A nanobody against a Treponema glyoxylase

The target was a Treponema protein annotated as a glyoxylase of beta-lactamase superfamily II, possibly a single domain of it. The site comprised a short strand with neighbouring loops and helices, offering exposed backbone amid aromatic and charged side chains.

Target sequence: MKNILTGPFQVNTWIIPLAENKVLVVDPAACSYIRDTLKIVSYLTEASLEPAGFLLTHGHFDHITGTAVVKERWQNVKLVCHEDDCFMIGKNAASAQAAELSMMGLSGLGAALEGLPDADVCVKGGETLDSVLGGNMFSAAVNKALSQWKIIHTPGHSPGSVCYYNAAEKLLVSGDTVFYHSYGRTDLPGGSDAQIVKSLSMLAKTLPPDTLVYPGHDYFGFALGDNF

Starting nanobody (VHH): QVQLVESGGGLVQAGGSLRLSCGASGTTLNLKKMGWYRQASGKQRELVASITKEGTTNYADSVKGRFTISRDNAKNTVYLQMNSLKPEDTAVYYCKAEQNIGYRVPIYWGQGTQVTVSS

A model of the two together, with the target as the first chain:
């Protein structure tokens, strides 16, 4: 797994290797606001990597600002978001998140949310990535690698927050649900303290404690079991 | 960074009382929630009681009516008054605090204080 810091809040954009030269790109946030618009595209091009999917962990503004540039470069690659966050992304992102940006004193970021693409797929949780992204356009090896990744609905930070989980490799891409010795704030619009507690408890009860966590911000690669 | 220091543990006979204290120190002490957890030998850590900055409390069923959690927001201190103690209350008691900072809610644990209830 490759970490690329992108966008105004230095999101951990995750580049997840599949089979061959295919990768998943999680939370593409590179944008003109901090002059890193081409950072993801340049990395993939220079490494001769091809995206098989663009995955959102959730729809908050700082995780989505690079969706337009990657979709423009790879028009046939699907953008995936949970159905409960799909309303806050895409063509309506600027209007849907304007109040949140104003509350944070970040109204100047509104321009970076204009002209963003809608999700190609709005997921519910529980799907494997081959059922969402897979098909005859990919080799059997790439489709098998996709099948190892499962979408877990983990609401609380946002209503459509998800984690991407690989049981075979014990990897959890947690977005802003699980951080090192912390969890995502729940006081933004659509957040819920009751939901985050339930989501964190579910992860702790159902995933192996040696699962390695790769969050949307800051420190990563820590074990789930000793984190709380 | 927030540091938590527990005090007030010890040995007590069944039916007795103890009062635990946990003081928080550090920078930016906007503590969303504080609480007490306990871990008996060979068992998993369990919630005993929690209290929000606004004063909302939550208790484990096993301690309701016997234990009272309170906090002093000015001193960043949480207290656990433990009455009618039973041998089953024997455990290491840990203080927990949750802090609102940035986009996250960091979690802090104290080192624990032993409570031993003899029959």

Every judgment of binding here rested on predicted structures, so poses and outcomes alike were computed rather than measured. Numbering is sequential along each chain, not by an antibody scheme, and all changes were to the binder.

The starting nanobody laid CDR3 along the target strand S182–G184 and its flanks. Binder Y103, V105 and I107 paired backbone to backbone with target R185, Y183 and H181, respectively. Binder Y103 and R104 also reached target F179 and D218, while binder E98 hydrogen-bonded to target Y183. From CDR1, K32 bonded to that same tyrosine and formed a salt bridge with target D193.

In trial 1, incorporating L31I in CDR1 was predicted to boost affinity. Neither leucine nor isoleucine made a lasting contact with the target, so the interface offered no explanation. Moving the branch closer to the backbone may have influenced the shape of the loop. This variant became the current lead.

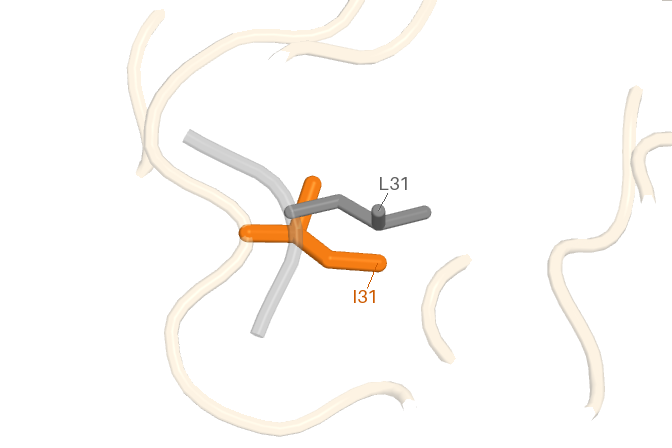
The L31I change, with the old side chain gray and the new one orange; target residues, blue in close-ups, are too distant to appear here. In every panel, a dashed line is a polar contact in that particular model; some don't hold up in repeat predictions, and the text doesn't count them.

Trial 2 combined L29S in CDR1 with N100L, G102L and R104K in CDR3, and in the model it left the nanobody better at binding. N100 had only grazed target R185 and D187, whereas leucine rested against R185, whose long side chain offers nonpolar surface. L102 kept glycine's backbone hydrogen bond to that arginine, and K104 preserved both the packing against target F179 and the salt bridge to target D218. Position 29 stayed out of contact.

Elsewhere, binder V105 gained a backbone hydrogen bond to target S182, while binder P106 eased away from that serine and binder K32 lost its bond to target Y183. The new packing at 100 plausibly helped, although no single change could be credited. All four were carried forward.

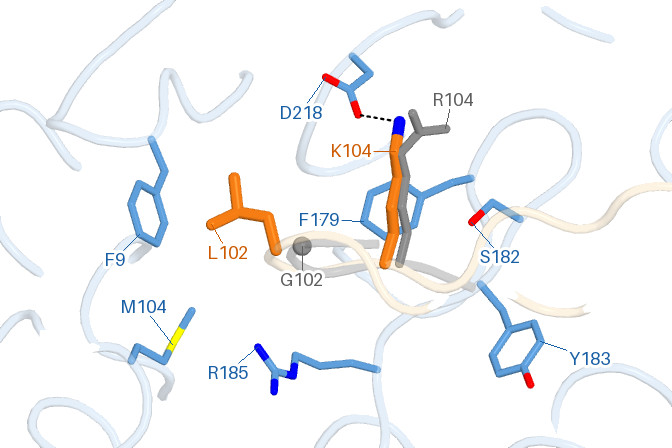
R104K and G102L, with target residues including F9, F179, R185 and D218.

With L100I, L102I, Y103S and I107L swapped in for trial 3, the nanobody ended up a much weaker predicted binder. It could not be placed reliably, leaving no new contacts to inspect. Three changes only altered aliphatic branching, but serine removed a ring that had lain against target F179, H217 and D218. That made Y103S the likeliest suspect, though it was not isolated.

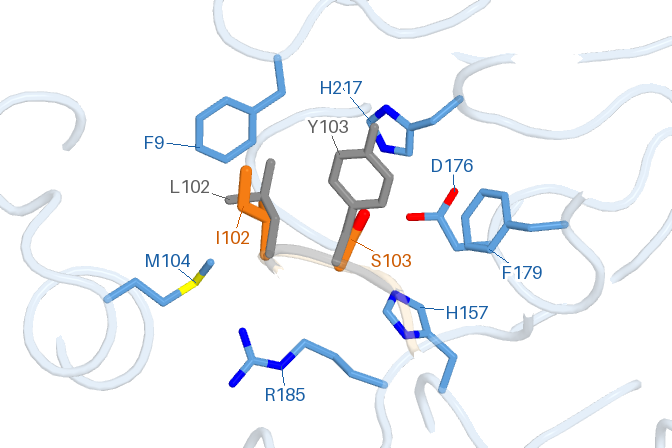
Y103S and L102I, with target residues including F9, F179, R185 and H217.

The trial 4 variant, Y103W with P106F, had far lower predicted affinity than the current lead. Tryptophan kept the backbone pairing with target R185, still touched target F179 and H217, and reached F9, but gave up tyrosine's packing and hydrogen bond with target D218. F106 settled against target S182, which proline had only brushed. Binder K104 gained packing against D218, and binder V105 lost its bond to S182. Extra aromatic surface may have been poor compensation for the lost hydrogen bonds, but either change could have been responsible.

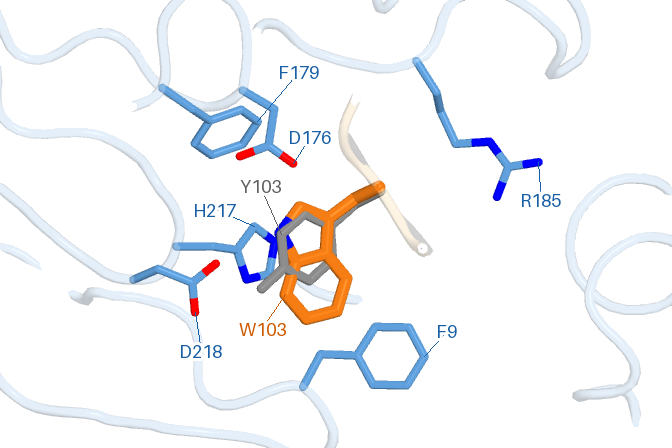
Y103W among target F9, D176, F179, R185, H217 and D218.

Introducing L100Y alone in trial 5 was predicted to reduce affinity sharply. Tyrosine retained leucine's contact with target R185 and extended to D187, and binder K32 recovered its hydrogen bond to target Y183. These added contacts did not explain the loss. A large, rigid ring may have fitted less comfortably than leucine.

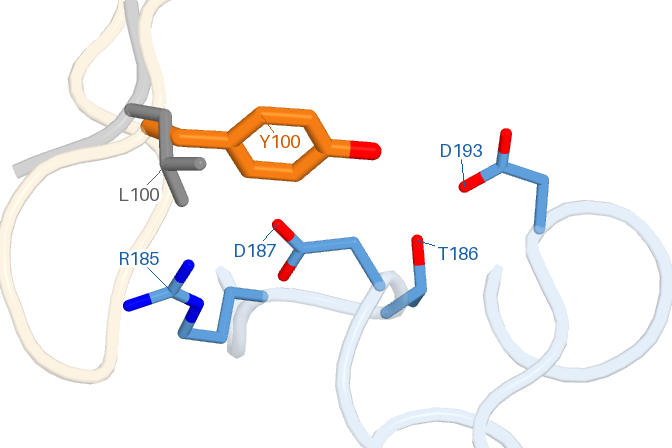
L100Y beside target R185, T186, D187 and D193.

In trial 6, L100A appeared to leave the modelled nanobody far worse at binding, with no dependable pose. A methyl group could hardly cover target R185 as leucine had. Together with the tyrosine result, this suggested a preference for intermediate size at position 100.

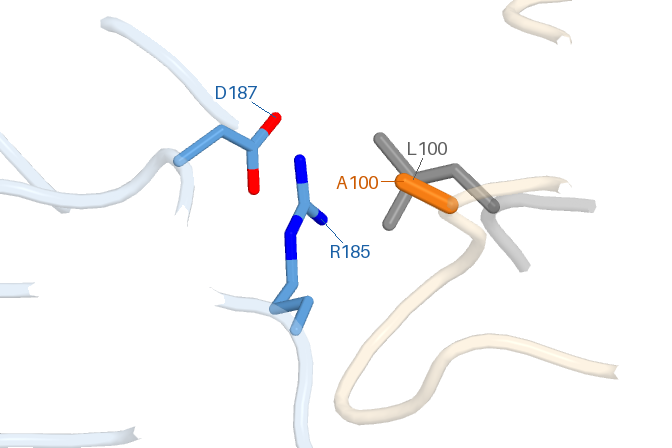
L100A beside target R185 and D187.

Swapping in L102V and I107S for trial 7 gave a much weaker predicted binder, whose placement was uncertain. L102 had bonded to target R185 and I107 to target H181 through backbone atoms, which the replacements still possessed. Serine, however, lacked the hydrophobic bulk that I107 had laid against target Y183, and valine's branching may have constrained the loop differently. The two effects could not be separated.

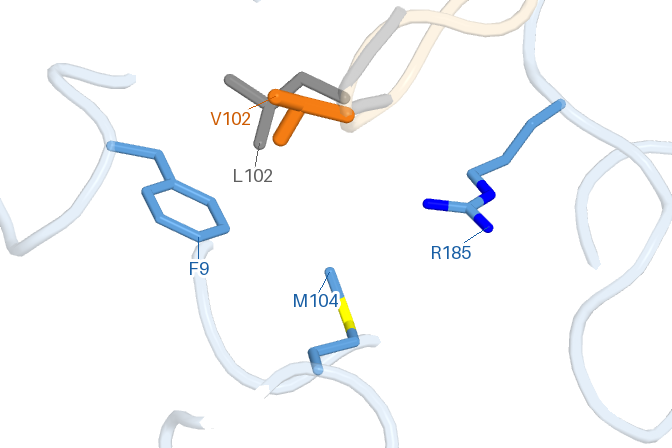
L102V with target F9, M104 and R185.

For trial 8, carrying K104E and P106E, computed affinity was far below that of the current lead. No convincing complex emerged. K104 had formed a salt bridge with target D218, so glutamate would have put like charges together. P106 had only skimmed target H181 and S182, but replacing it added another acid and removed a backbone restraint. Charge repulsion was a reasonable, unproven explanation.

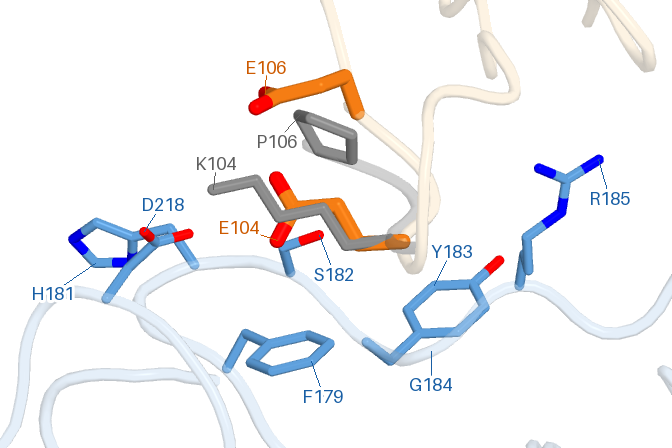
K104E and P106E, with target residues including F179, H181, S182 and D218.

Incorporating L100S and Y103G in trial 9 was predicted to cut affinity severely, and the binding geometry became unclear. The changes stripped away the leucine resting on target R185 and the tyrosine contacting target F179, H217 and D218. Glycine may also have loosened the backbone that paired with R185. Since shortening position 100 had already been costly by itself, the loss could not be assigned to Y103G alone.

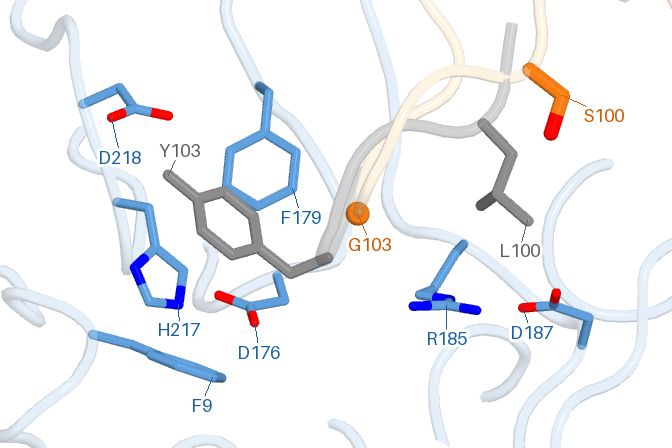
Y103G and L100S, with target residues including F179, R185, H217 and D218.

In the model for trial 10, E98V left the nanobody much worse at binding and without a well-defined pose. Glutamate had both lain against target Y183 and hydrogen-bonded to it. Valine is shorter and has no side-chain acceptor, so the loss probably reflected a need for reach and polarity beside that tyrosine.

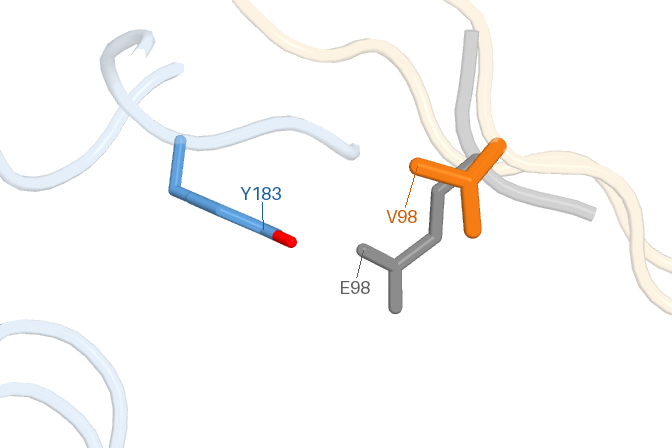
E98V next to target Y183.

With K104S swapped in for trial 11, the nanobody ended up a weaker predicted binder. Serine still touched target F179, but the salt bridge to target D218 was gone. This single change suggested that the positive charge contributed to binding, although the complex could be modelled without it. That fitted the earlier designs, in which arginine and lysine had each supplied the bridge.

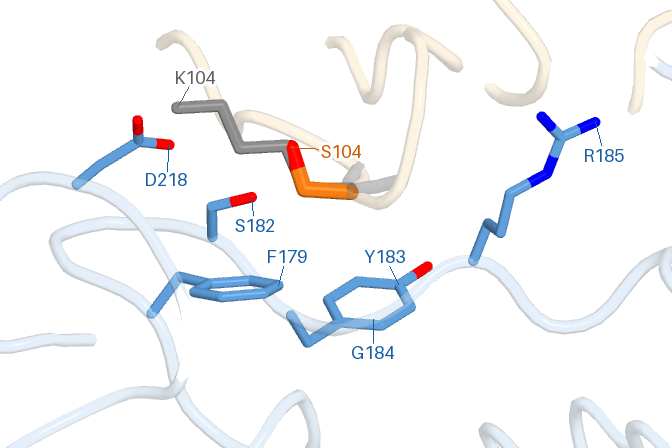
K104S, with target residues including F179, S182 and D218.

The V105T variant of trial 12 had lower computed affinity than the current lead. Threonine, nearly the same shape as valine, preserved the backbone hydrogen bonds to target S182 and Y183 and the packing against Y183, but lost contact with target R185. Exchanging a methyl for a hydroxyl apparently made it a poorer partner for the nonpolar parts of those side chains.

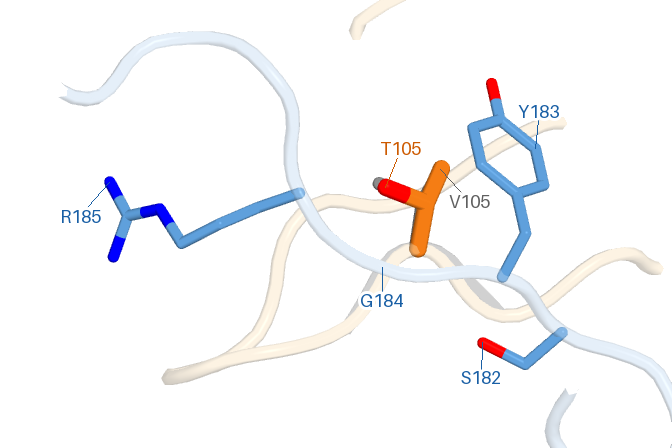
V105T alongside target S182, Y183, G184 and R185.

In trial 13, incorporating E98T and V105I was predicted to reduce affinity. Isoleucine kept all of valine's contacts and added target G184, whereas T98 no longer engaged target Y183. Losing the glutamate seemed the likelier cause, leaving isoleucine's own effect unknown. The contacts did not establish why this pair retained a pose when E98V had not.

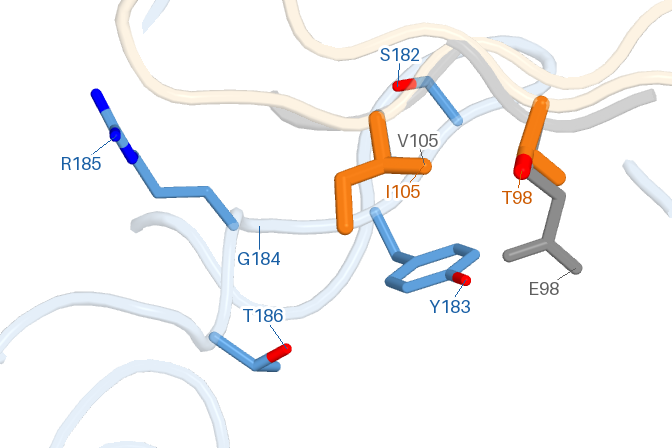
V105I and E98T along the target stretch from S182 to T186.

Trial 14, V105A, appeared in the model to make binding far worse, and no trustworthy pose remained. Alanine could in principle have made the same backbone bonds, but lacked the branches with which valine had contacted target Y183 and R185. The backbone pairing therefore seemed to depend on side-chain packing, which threonine had partly preserved.

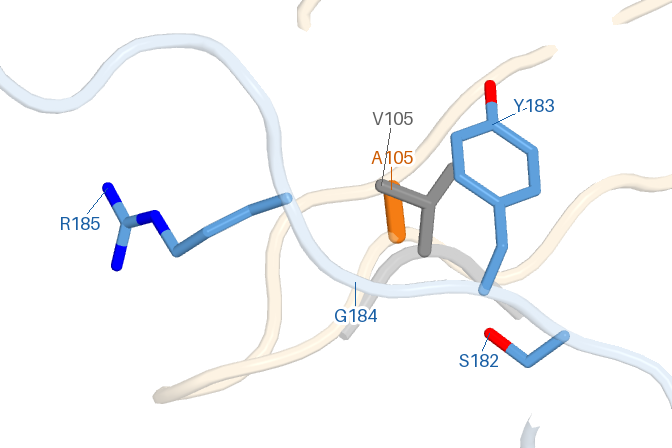
V105A alongside target S182, Y183, G184 and R185.

Swapping in K33R and I101V for trial 15 produced a stronger predicted binder. In CDR1, K33 had made no persistent contact, but arginine formed a salt bridge with target D193, which binder K32 also engaged. Its longer reach and broad guanidinium group probably suited that carboxylate. Position 101 made no stable contact before or after, so the bridge was the visible explanation, although an indirect effect of valine remained possible. Both changes entered the current lead.

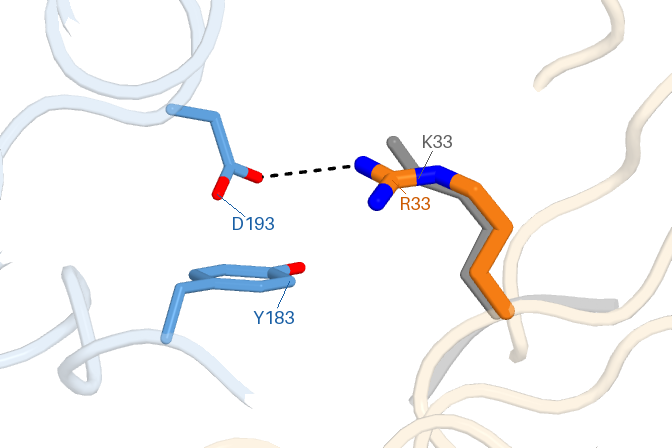
K33R with target Y183 and D193.

The trial 16 variant, bearing R33Q, L100P, Y103S and V105R, had far lower predicted affinity and could not be positioned with confidence. Glutamine removed a charge facing target D193, proline replaced the leucine on target R185, and serine deleted the ring against target F179, H217 and D218. Arginine at 105 also brought a bulky positive group toward target R185. Any of these could have contributed.

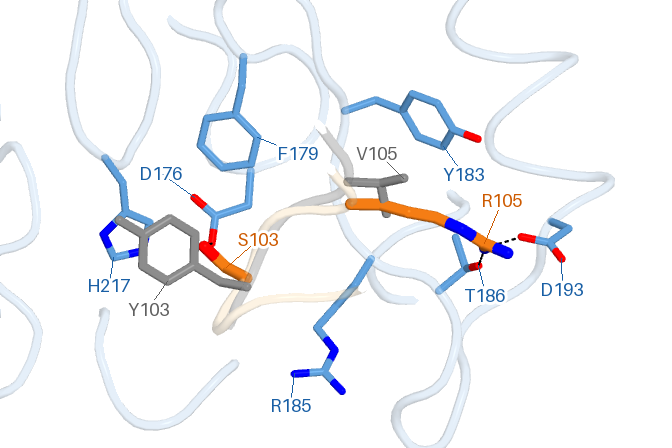
Y103S and V105R, with target residues including F179, Y183, R185 and H217.

Incorporating E98Y and Y103H in trial 17 was predicted to reduce affinity greatly, again leaving the pose unresolved. Tyrosine at 98 put a bulky ring where a carboxylate had bonded to target Y183. Histidine at 103 remained aromatic but was probably too short to reproduce tyrosine's hydrogen bond to target D218. Their separate costs were unknown.

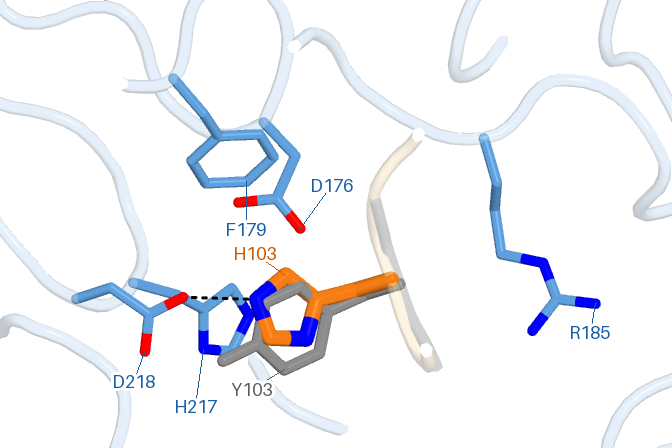
Y103H among target D176, F179, R185, H217 and D218.

The best design overall came from trial 15 and carried L29S, L31I, K33R, N100L, I101V, G102L and R104K. It was predicted to bind far better than the starting nanobody, with moderate confidence in the modelled interface.

Final sequence: QVQLVESGGGLVQAGGSLRLSCGASGTTSNIKRMGWYRQASGKQRELVASITKEGTTNYADSVKGRFTISRDNAKNTVYLQMNSLKPEDTAVYYCKAEQLVLYKVPIYWGQGTQVTVSS

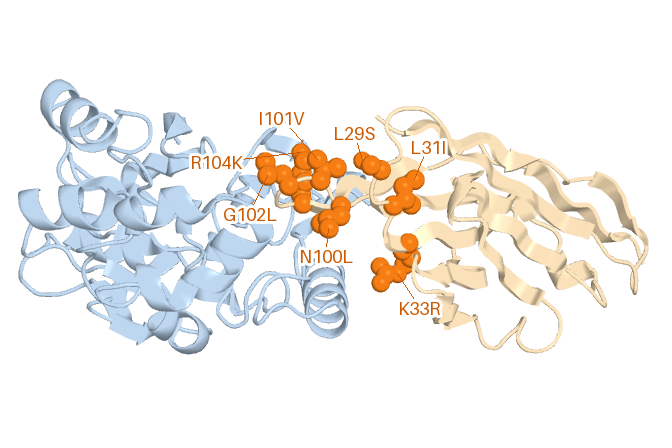
The whole final complex, with the target pale blue, the binder pale orange and side chains that differ from the start as orange spheres.

The predictions favored a CDR3 that paired its backbone with target H181, Y183 and R185 and supported that pairing with well-sized side chains. On the binder, this meant leucine at 100 against target R185, valine at 105 against target Y183 and R185, and glutamate at 98 reaching Y183. Tyrosine at 103 combined packing against target F179 and H217 with a hydrogen bond to D218. In the final model, binder L102 also touched target F9, and binder I107 lay against target H181, S182, Y183 and F228. The evidence for these three positions came only from combined changes.

Around that core, the predictions favored positive side chains opposite the target's acids: lysine or arginine at binder 104 for D218, and binder K32 and R33 for D193. They argued against removing or reversing the charge at 104, shrinking 100 or 105, making 105 polar, replacing E98 or Y103, or putting a bulky ring at 100, even when it made more contact with the target.